A binder for this site had to solve two chemical problems at once: covering exposed hydrophobic side chains on a largely helical surface, and accommodating the positive and negative charges scattered among them. The target was a DUF982 domain-containing protein from an unclassified Mesorhizobium, and the binder was a nanobody. All structures and binding effects described here came from computation, not measurement.

Target sequence: MSERTFESPVFVRAAEGLIQEIACLEDAFDFLDEWPSHRRRIIYETAKRACCRAFDGSVPLQVARDAFAGFARSVKILEDVTTAMPWMAGAKMGQTGGVAA

Starting nanobody: QVQLVESGGGLVQAGGSLRLSCAASGFAGYPPSMWWYRQAPGKEREWVAAIITIIGEEWYADSVKGRFTISRDNAKNTVYLQMNSLKPEDTAVYYCNVEISSPARSADEYWGQGTQVTVSA

The predicted pose of the binder on its target:
């Protein structure tokens, strides 16, 4: 019953200058699981806990999304696509007749 | 040693207000997140509100949005839950939950003993 897609994705910097989109709870878990263990500090644990609570349905997905974004900002990988890549900022990426859902 | 002291529960008539406190002590640093949950008799524990102080954001369950306000006093390591326009369905044991940096530089999670809030019609 839970909708696991974030209302707005979080964009992070990946290797070789690529931007990776974290669009759902599964994407966030995959990213956190790959994060190096020696870099797992308290903000990582807070984000992981928020994601787990959202997965269990005890908190809204927006809490997990924002906690993940906070983690990404803290470790300096958060990408502000509205500044660097404006066309990636939302669901309205220049579609003909664009419809907000 | 880490201690959480919850206070502010009690009996109040519908439409009234209460302010809950969760004071954390016995640790070095600041709590990076603080959460409020509640549990009514015969029901599962449900989330009420959260503040993640390390990112400076607050969230509320839809059932309490606009009526409850979470806040913090970092100097006292205390989180407050201001509960206004209380309804009988808010009757529950309220728990605070905090993350605290441990001496081992990891996150430890602590739960309070709970404080009873009873809202009469």
């Amino acid at each position: 019953m839970s909708e696991r897609t974030f209302e707005s994705p979080v964009f992070v910097r990946a290797a070789e200058g690529l931007i990776q989109e974290i669009a759902c709870l599964e994407d966030a878990f995959d990213f956190l699981d790959e994060w190096p263990s020696h870099r797992r500090r308290i903000i990582y644990e807070t984000a992981k806990r928020a994601c787990c609570r959202a997965f269990d349905g005890s908190v809204p997905l927006q809490v997990a999304r924002d906690a993940f974004a906070g983690f990404a900002r803290s470790v300096k990988i958060l990408e502000d696509v509205t500044t660097a890549m404006p066309w990636m900022a939302g669901a309205k990426m220049g579609q003909t007749g664009g419809v907000a859902a | 040693q880490v201690q959480l002291v919850e206070s502010g529960g009690g009996l109040v008539q519908a439409g009234g207000s209460l302010r809950l406190s969760c004071a954390a002590s016995g640790f070095a640093g600041y709590p990076p997140s603080m959460w409020w949950y509640r549990q009514a008799p015969g029901k599962e524990r449900e989330w009420v509100a959260a503040i993640i102080t390390i990112i400076g954001e607050e969230w509320y369950a839809d059932s309490v949005k606009g009526r409850f306000t979470i806040s913090r006093d970092n100097a006292k390591n205390t989180v407050y839950l201001q509960m206004n326009s209380l309804k009988p369905e808010d009757t529950a044991v309220y728990y605070c939950n905090v993350e605290i940096s441990s001496p081992a530089r990891s996150a430890d999670e602590y739960w309070g003993q709970g404080t009873q809030v009873t809202v009469s019609a």

Numbering runs sequentially along each chain, without an antibody numbering scheme. At the start, the binder's Trp35, Trp47 and Trp59 gathered around target Val63, while Pro32, Ile52 and Ile54 lay against target Ile42, Thr46 and Ile43, respectively. The binder's Asn97, Glu99 and Glu109 faced target Arg49 and Arg53. Each variant was built on the best design so far, the incumbent, and compared with it.

Lysine in place of Glu57, with asparagine in place of Glu99, was worth a look because it impaired predicted binding. In CDR2, Lys57 turned a like-charge encounter with target Asp66 into a salt bridge. In CDR3, however, Asn99 merely rested against target Arg49, giving up the glutamate's salt bridge to it and its hydrogen bond to target Thr46. That loss plausibly outweighed the gain, and the starting design stayed.

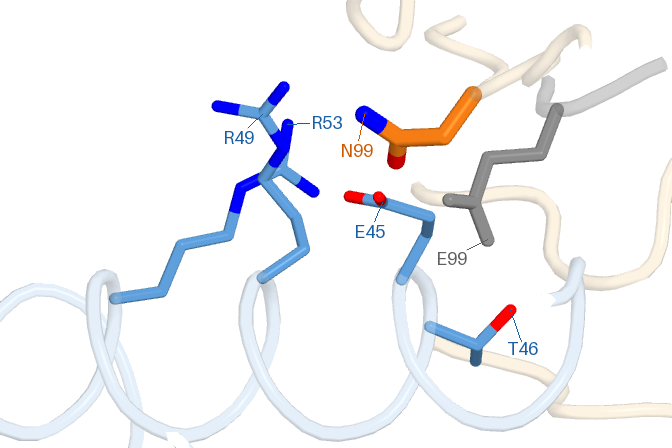
Asparagine in place of Glu99 near target Thr46, Arg49 and Arg53, with the old side chain gray, the new one orange and target residues blue. These views use one predicted model apiece and draw its polar contacts as dashes; the description keeps to bonds found in a majority of the models.

With lysine in place of Glu99, valine in place of Ile100 and threonine in place of Arg105, all in CDR3, the modelled association deteriorated sharply. No reliable pose emerged, and the variant was dropped. Ile100 had only grazed target Ile42, and Arg105 had sat near the like charge of target Arg41. The likeliest suspect was Lys99, which put a positive charge where an acid had paired with target Arg49.

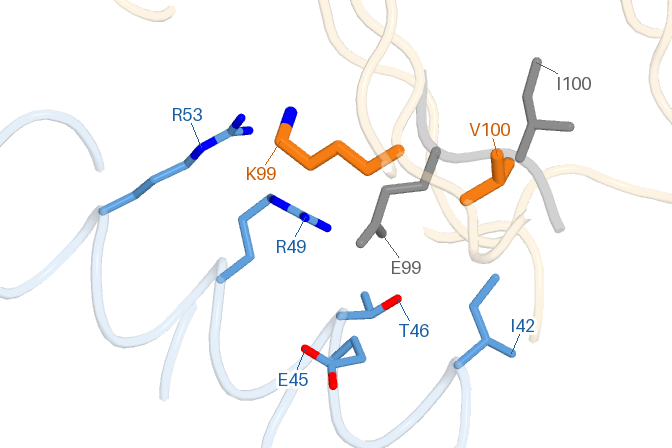
Lysine in place of Glu99 and valine in place of Ile100, laid onto the incumbent's pose near target Ile42, Thr46 and Arg49.

Once valine stood in place of Ile55, arginine in place of Trp59 and tryptophan in place of Glu109, the binder was predicted to bind far more loosely. It could not be placed with confidence and was discarded. Ile55 had touched target Gly70, Trp59 had covered target Val63 and hydrogen-bonded to Asp66, and Glu109 had paired with target Arg49 and Arg53. Removing an aromatic surface and an acid together may have undermined both kinds of contact.

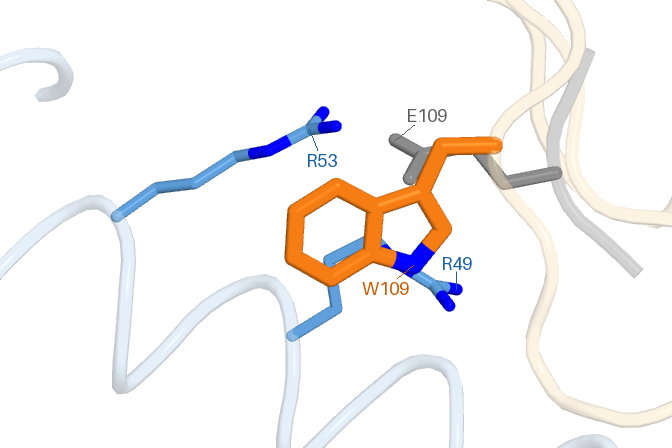
Tryptophan in place of Glu109, laid onto the incumbent's pose beside target Arg49 and Arg53.

Leucine in place of Ile54, phenylalanine in place of Trp59 and serine in place of Glu109 merited attention because they weakened computed binding. The pose was again uncertain, and the incumbent stood. Leucine preserved the hydrophobic character facing target Ile43, but phenylalanine lacks the ring NH that can donate a hydrogen bond to target Asp66, and serine cannot form salt bridges. Either loss could have contributed.

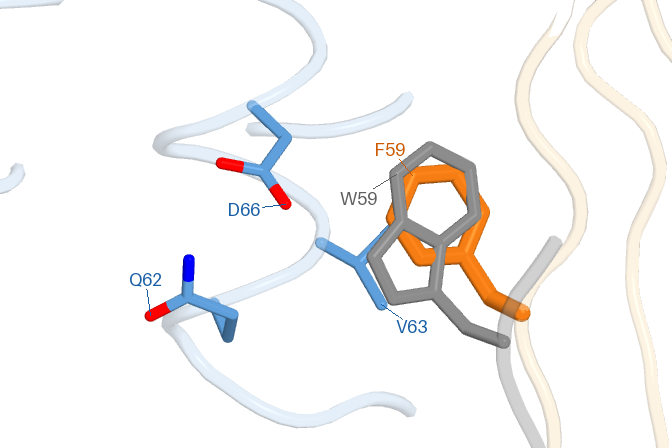
Phenylalanine in place of Trp59, with target Gln62, Val63 and Asp66.

With serine in place of Pro31 and lysine in place of Glu57, the predicted association seemed to improve. Position 31 in CDR1 made no lasting target contact before or after. Lys57 lay against target Asp66 and formed a salt bridge where the glutamate had presented a like charge. This was the natural explanation, although an effect of serine on the loop could not be excluded. The variant became the incumbent.

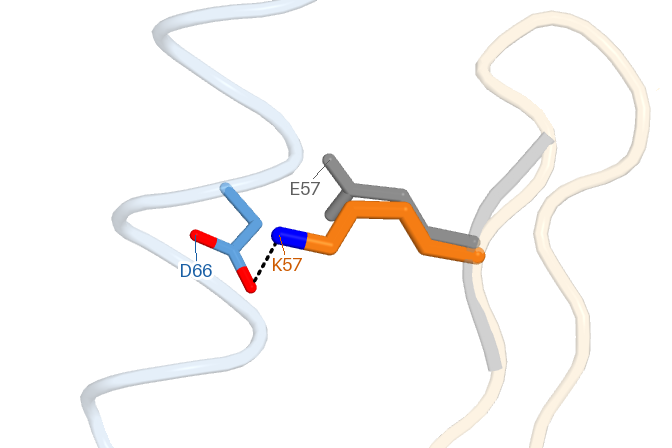
Lysine in place of Glu57 beside target Asp66.

Once threonine was in place of Ser33 and valine in place of Asn97, the binder was expected to hold the target much more loosely. Thr33 only brushed target Thr46, as the serine had. Val97 could not keep the asparagine's hydrogen bond to target Arg53, and the binder's Glu99 lost touch with Thr46. This suggested that position 97 helped organize the polar contacts. Neither replacement was kept.

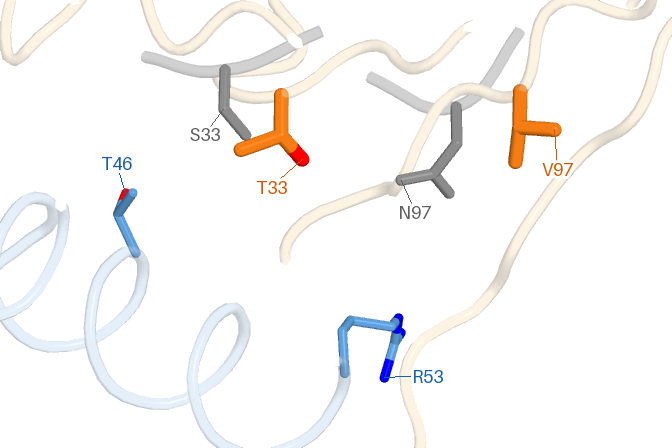
Threonine in place of Ser33 and valine in place of Asn97, with target Thr46 and Arg53.

Tryptophan in place of Pro32, with glutamine in place of Ser33, was instructive because it impaired modelled binding. Gln33 reached target Thr46 and hydrogen-bonded to it, while the binder's Glu99 traded Thr46 for a salt bridge with target Arg53. Trp32, despite its size, lost the proline's contact with target Ile42. The new bonds apparently did not compensate, and the incumbent remained.

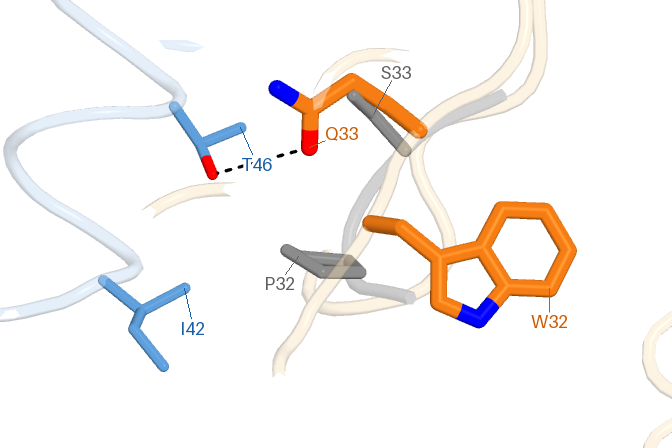
Tryptophan in place of Pro32 and glutamine in place of Ser33, with target Ile42 and Thr46.

With glycine in place of Tyr30 and asparagine in place of Pro32, the predicted association seemed to hold. Tyr30 had only skimmed target Ile42, so glycine gave up little contact. Asn32 stayed against Ile42 and added a hydrogen bond to target Thr46. Proline was evidently not essential here, but without a clear gain the incumbent was retained.

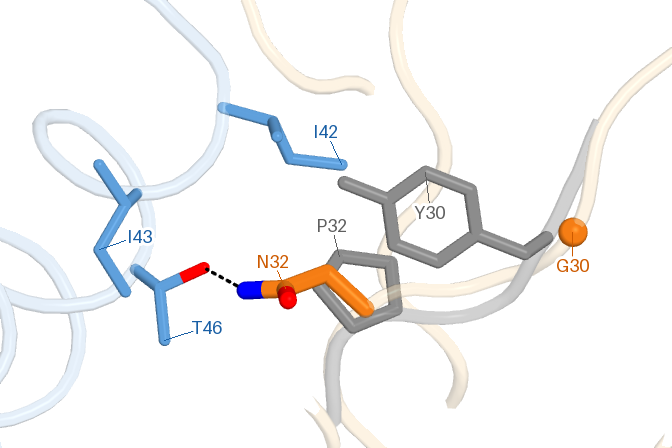
Glycine in place of Tyr30 and asparagine in place of Pro32, near target Ile42, Ile43 and Thr46.

Once isoleucine went in place of Tyr30 and arginine in place of Glu99, the binder was computed to bind far more weakly. No credible pose was found, and both were rejected. Since Tyr30 had just proved dispensable, suspicion fell on Arg99, which, like the earlier lysine, would have confronted target Arg49 with another positive charge.

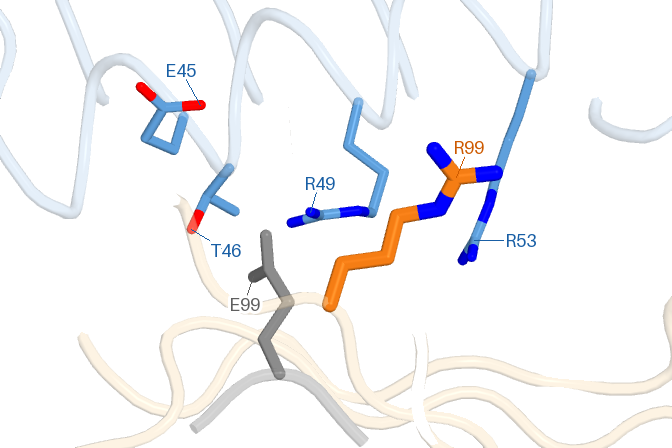
Arginine in place of Glu99, laid onto the incumbent's pose near target Thr46, Arg49 and Arg53.

Asparagine in place of both Ile52 and Arg105 deserved a look because it reduced predicted binding. Ile52 had pressed against target Thr46, which the polar Asn52 scarcely reached. Asn105 removed the like charge near target Arg41, but also the packing against it, leaving a faint touch on target Arg40. Lost packing may have cost more than the charge relief returned, and the incumbent stayed.

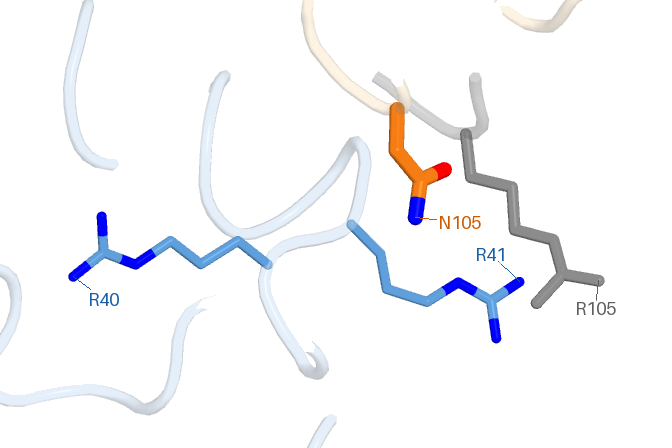
Asparagine in place of Arg105, with target Arg40 and Arg41.

With phenylalanine in place of Ile52, serine in place of Arg105 and leucine in place of Ser106, the modelled association seemed to deteriorate. Phe52 left target Thr46 for Val63 and Ala67, and the binder's Ile55 came away from target Gly70. Neither new CDR3 residue kept a steady contact. Uncovering Thr46 was one possible cause, and the variant was set aside.

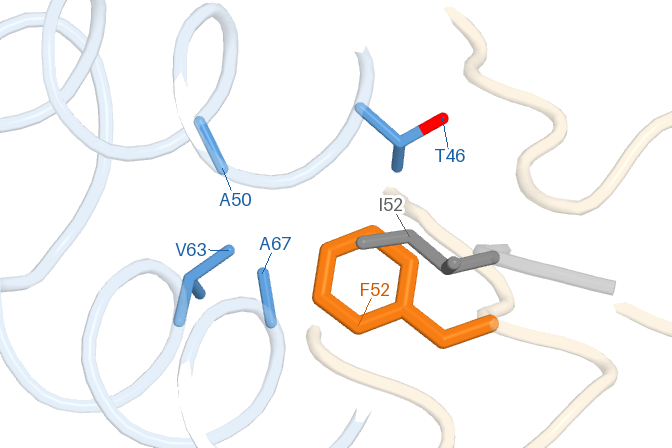
Phenylalanine in place of Ile52, among target Thr46, Ala50, Val63 and Ala67.

Once tyrosine was in place of Ile52 and glutamine in place of Glu109, the binder was predicted to grip far more loosely. It had no dependable pose and was not pursued. Glutamine resembles glutamate in shape but lacks the charge that had engaged target Arg49 and Arg53. Tyrosine also added bulk beside target Thr46, and the two effects could not be separated.

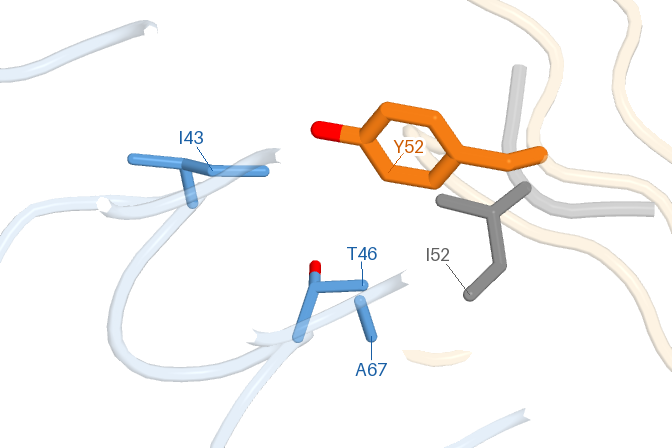
Tyrosine in place of Ile52, laid onto the incumbent's pose near target Ile43, Thr46 and Ala67.

Leucine in place of both Ile54 and Ala107 was worth examining because it improved computed binding. Leu54 reached target Ile42 as well as Ile43. Ala107 had offered a backbone hydrogen bond to target Arg49, whereas Leu107 lay across target Ile42, Glu45 and Arg49. The carbon stems of charged residues can serve as packing surfaces, which probably suited leucine. The binder's Glu99 left target Thr46 but gained a salt bridge with Arg53. Both leucines passed into the new incumbent.

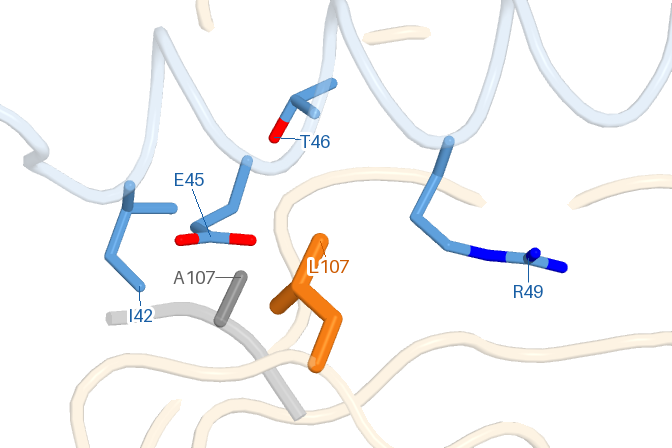
Leucine in place of Ala107, with target Ile42, Glu45, Thr46 and Arg49.

With tyrosine in place of Ile52 and glycine in place of Ser102, the predicted association fell off steeply. Tyr52 touched target Thr46 and Ala67 and hydrogen-bonded to the Thr46 backbone, while position 102 had no steady contact either way. These contacts did not explain the decline, though glycine might have loosened CDR3. The incumbent was unchanged.

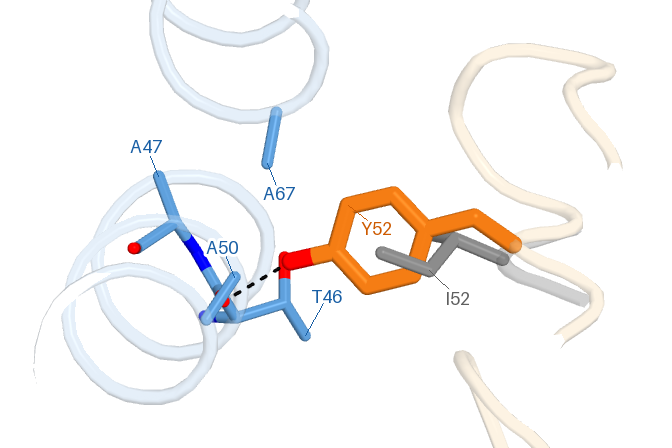
Tyrosine in place of Ile52, among target Thr46, Ala47, Ala50 and Ala67.

Once glycine stood in place of Ile52 and phenylalanine in place of Leu107, the binder was expected to bind much less tightly. No trustworthy pose remained, and the variant was dropped. Glycine removed the side chain covering target Thr46, and a rigid ring may have fitted poorly where leucine had nestled against target Ile42, Glu45 and Arg49.

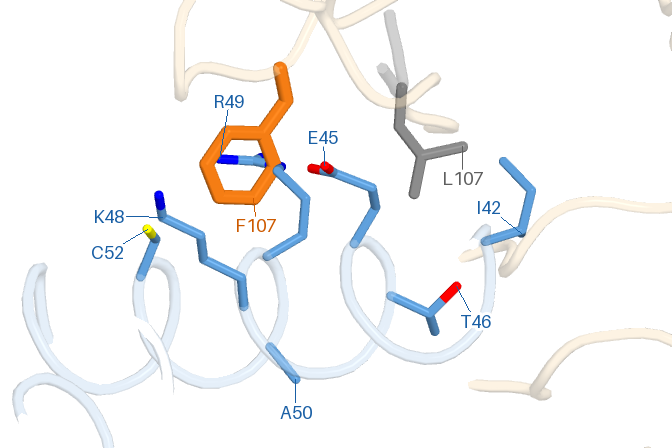
Phenylalanine in place of Leu107, laid onto the incumbent's pose near target Ile42, Glu45 and Arg49.

Phenylalanine in place of Trp59, with tyrosine in place of Glu109, was informative because it impaired predicted binding. Phe59 still covered target Val63 and Asp66 but lost the hydrogen bond. Tyr109 leaned on target Arg53 and hydrogen-bonded to target Asp56, forfeiting the glutamate's salt bridges, and the binder's Glu99 also lost its bridge to Arg49. New hydrogen bonds from the binder's Ser101 apparently could not make up the difference, so the incumbent stood.

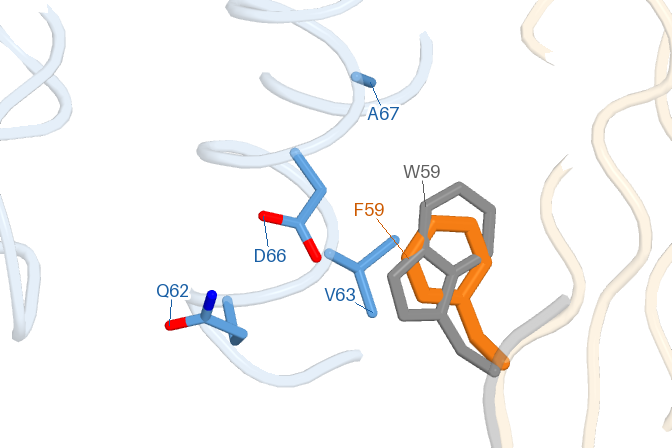
Phenylalanine in place of Trp59, with target Gln62, Val63, Asp66 and Ala67.

With isoleucine in place of Ser33, tyrosine in place of Ile52 and glycine in place of Arg105, the modelled association seemed to improve. Ile33 settled against target Thr46, where the serine had made no steady contact, and the binder's Pro32 joined it. Tyr52 spanned target Thr46 and Ala67, while position 105 only grazed target Glu45 before and after. Tyrosine had appeared in two much poorer variants, so its value probably depended on the accompanying replacements. All three were carried forward.

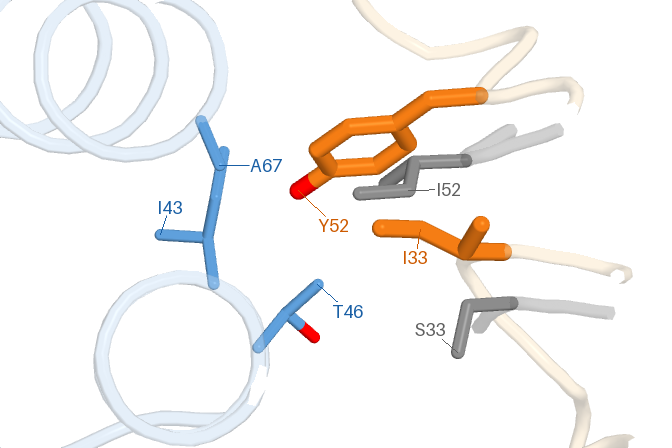
Isoleucine in place of Ser33 and tyrosine in place of Ile52, with target Ile43, Thr46 and Ala67.

That variant was the best overall, with a confidently modelled interface and far better predicted binding than the start. It carried Ser31, Ile33, Tyr52, Leu54, Lys57, Gly105 and Leu107.

Final nanobody: QVQLVESGGGLVQAGGSLRLSCAASGFAGYSPIMWWYRQAPGKEREWVAAIYTLIGKEWYADSVKGRFTISRDNAKNTVYLQMNSLKPEDTAVYYCNVEISSPAGSLDEYWGQGTQVTVSA

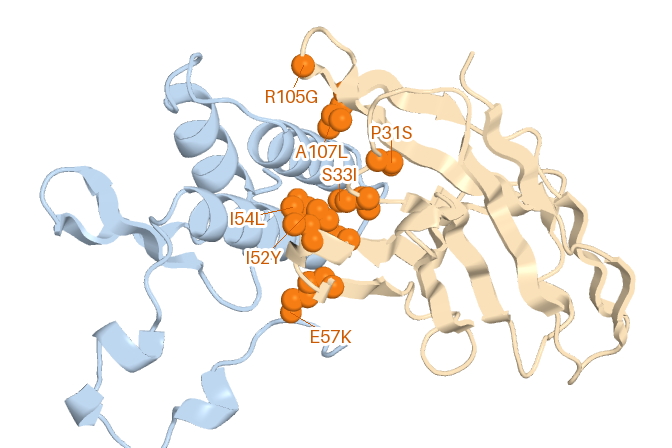
The final complex, with the target pale blue, the binder pale orange and the side chains that differ from the start as orange spheres.

For this target, the predictions favored hydrophobic cover over its Ile42, Ile43, Thr46 and Ala67, supplied by the binder's Pro32, Ile33, Tyr52, Leu54 and Leu107. Tryptophans at binder positions 35, 47 and 59 enclosed target Val63, although only the last was ever varied. Target Arg49 and Arg53 were best served by glutamates at binder positions 99 and 109 and a hydrogen-bonding asparagine at 97. Beside target Asp66, the predictions favored Trp59 as a hydrogen-bond donor and lysine over an acid at 57, though that lysine kept only its packing in the final model.

The choices to avoid, each judged alongside other replacements, were a positive charge at binder position 99, loss of either glutamate or of Asn97, substitutes for Trp59, glycine or asparagine at 52, and bulky rings at 32 or 107. Tyrosine at 52 was favored only together with Ile33 and Gly105.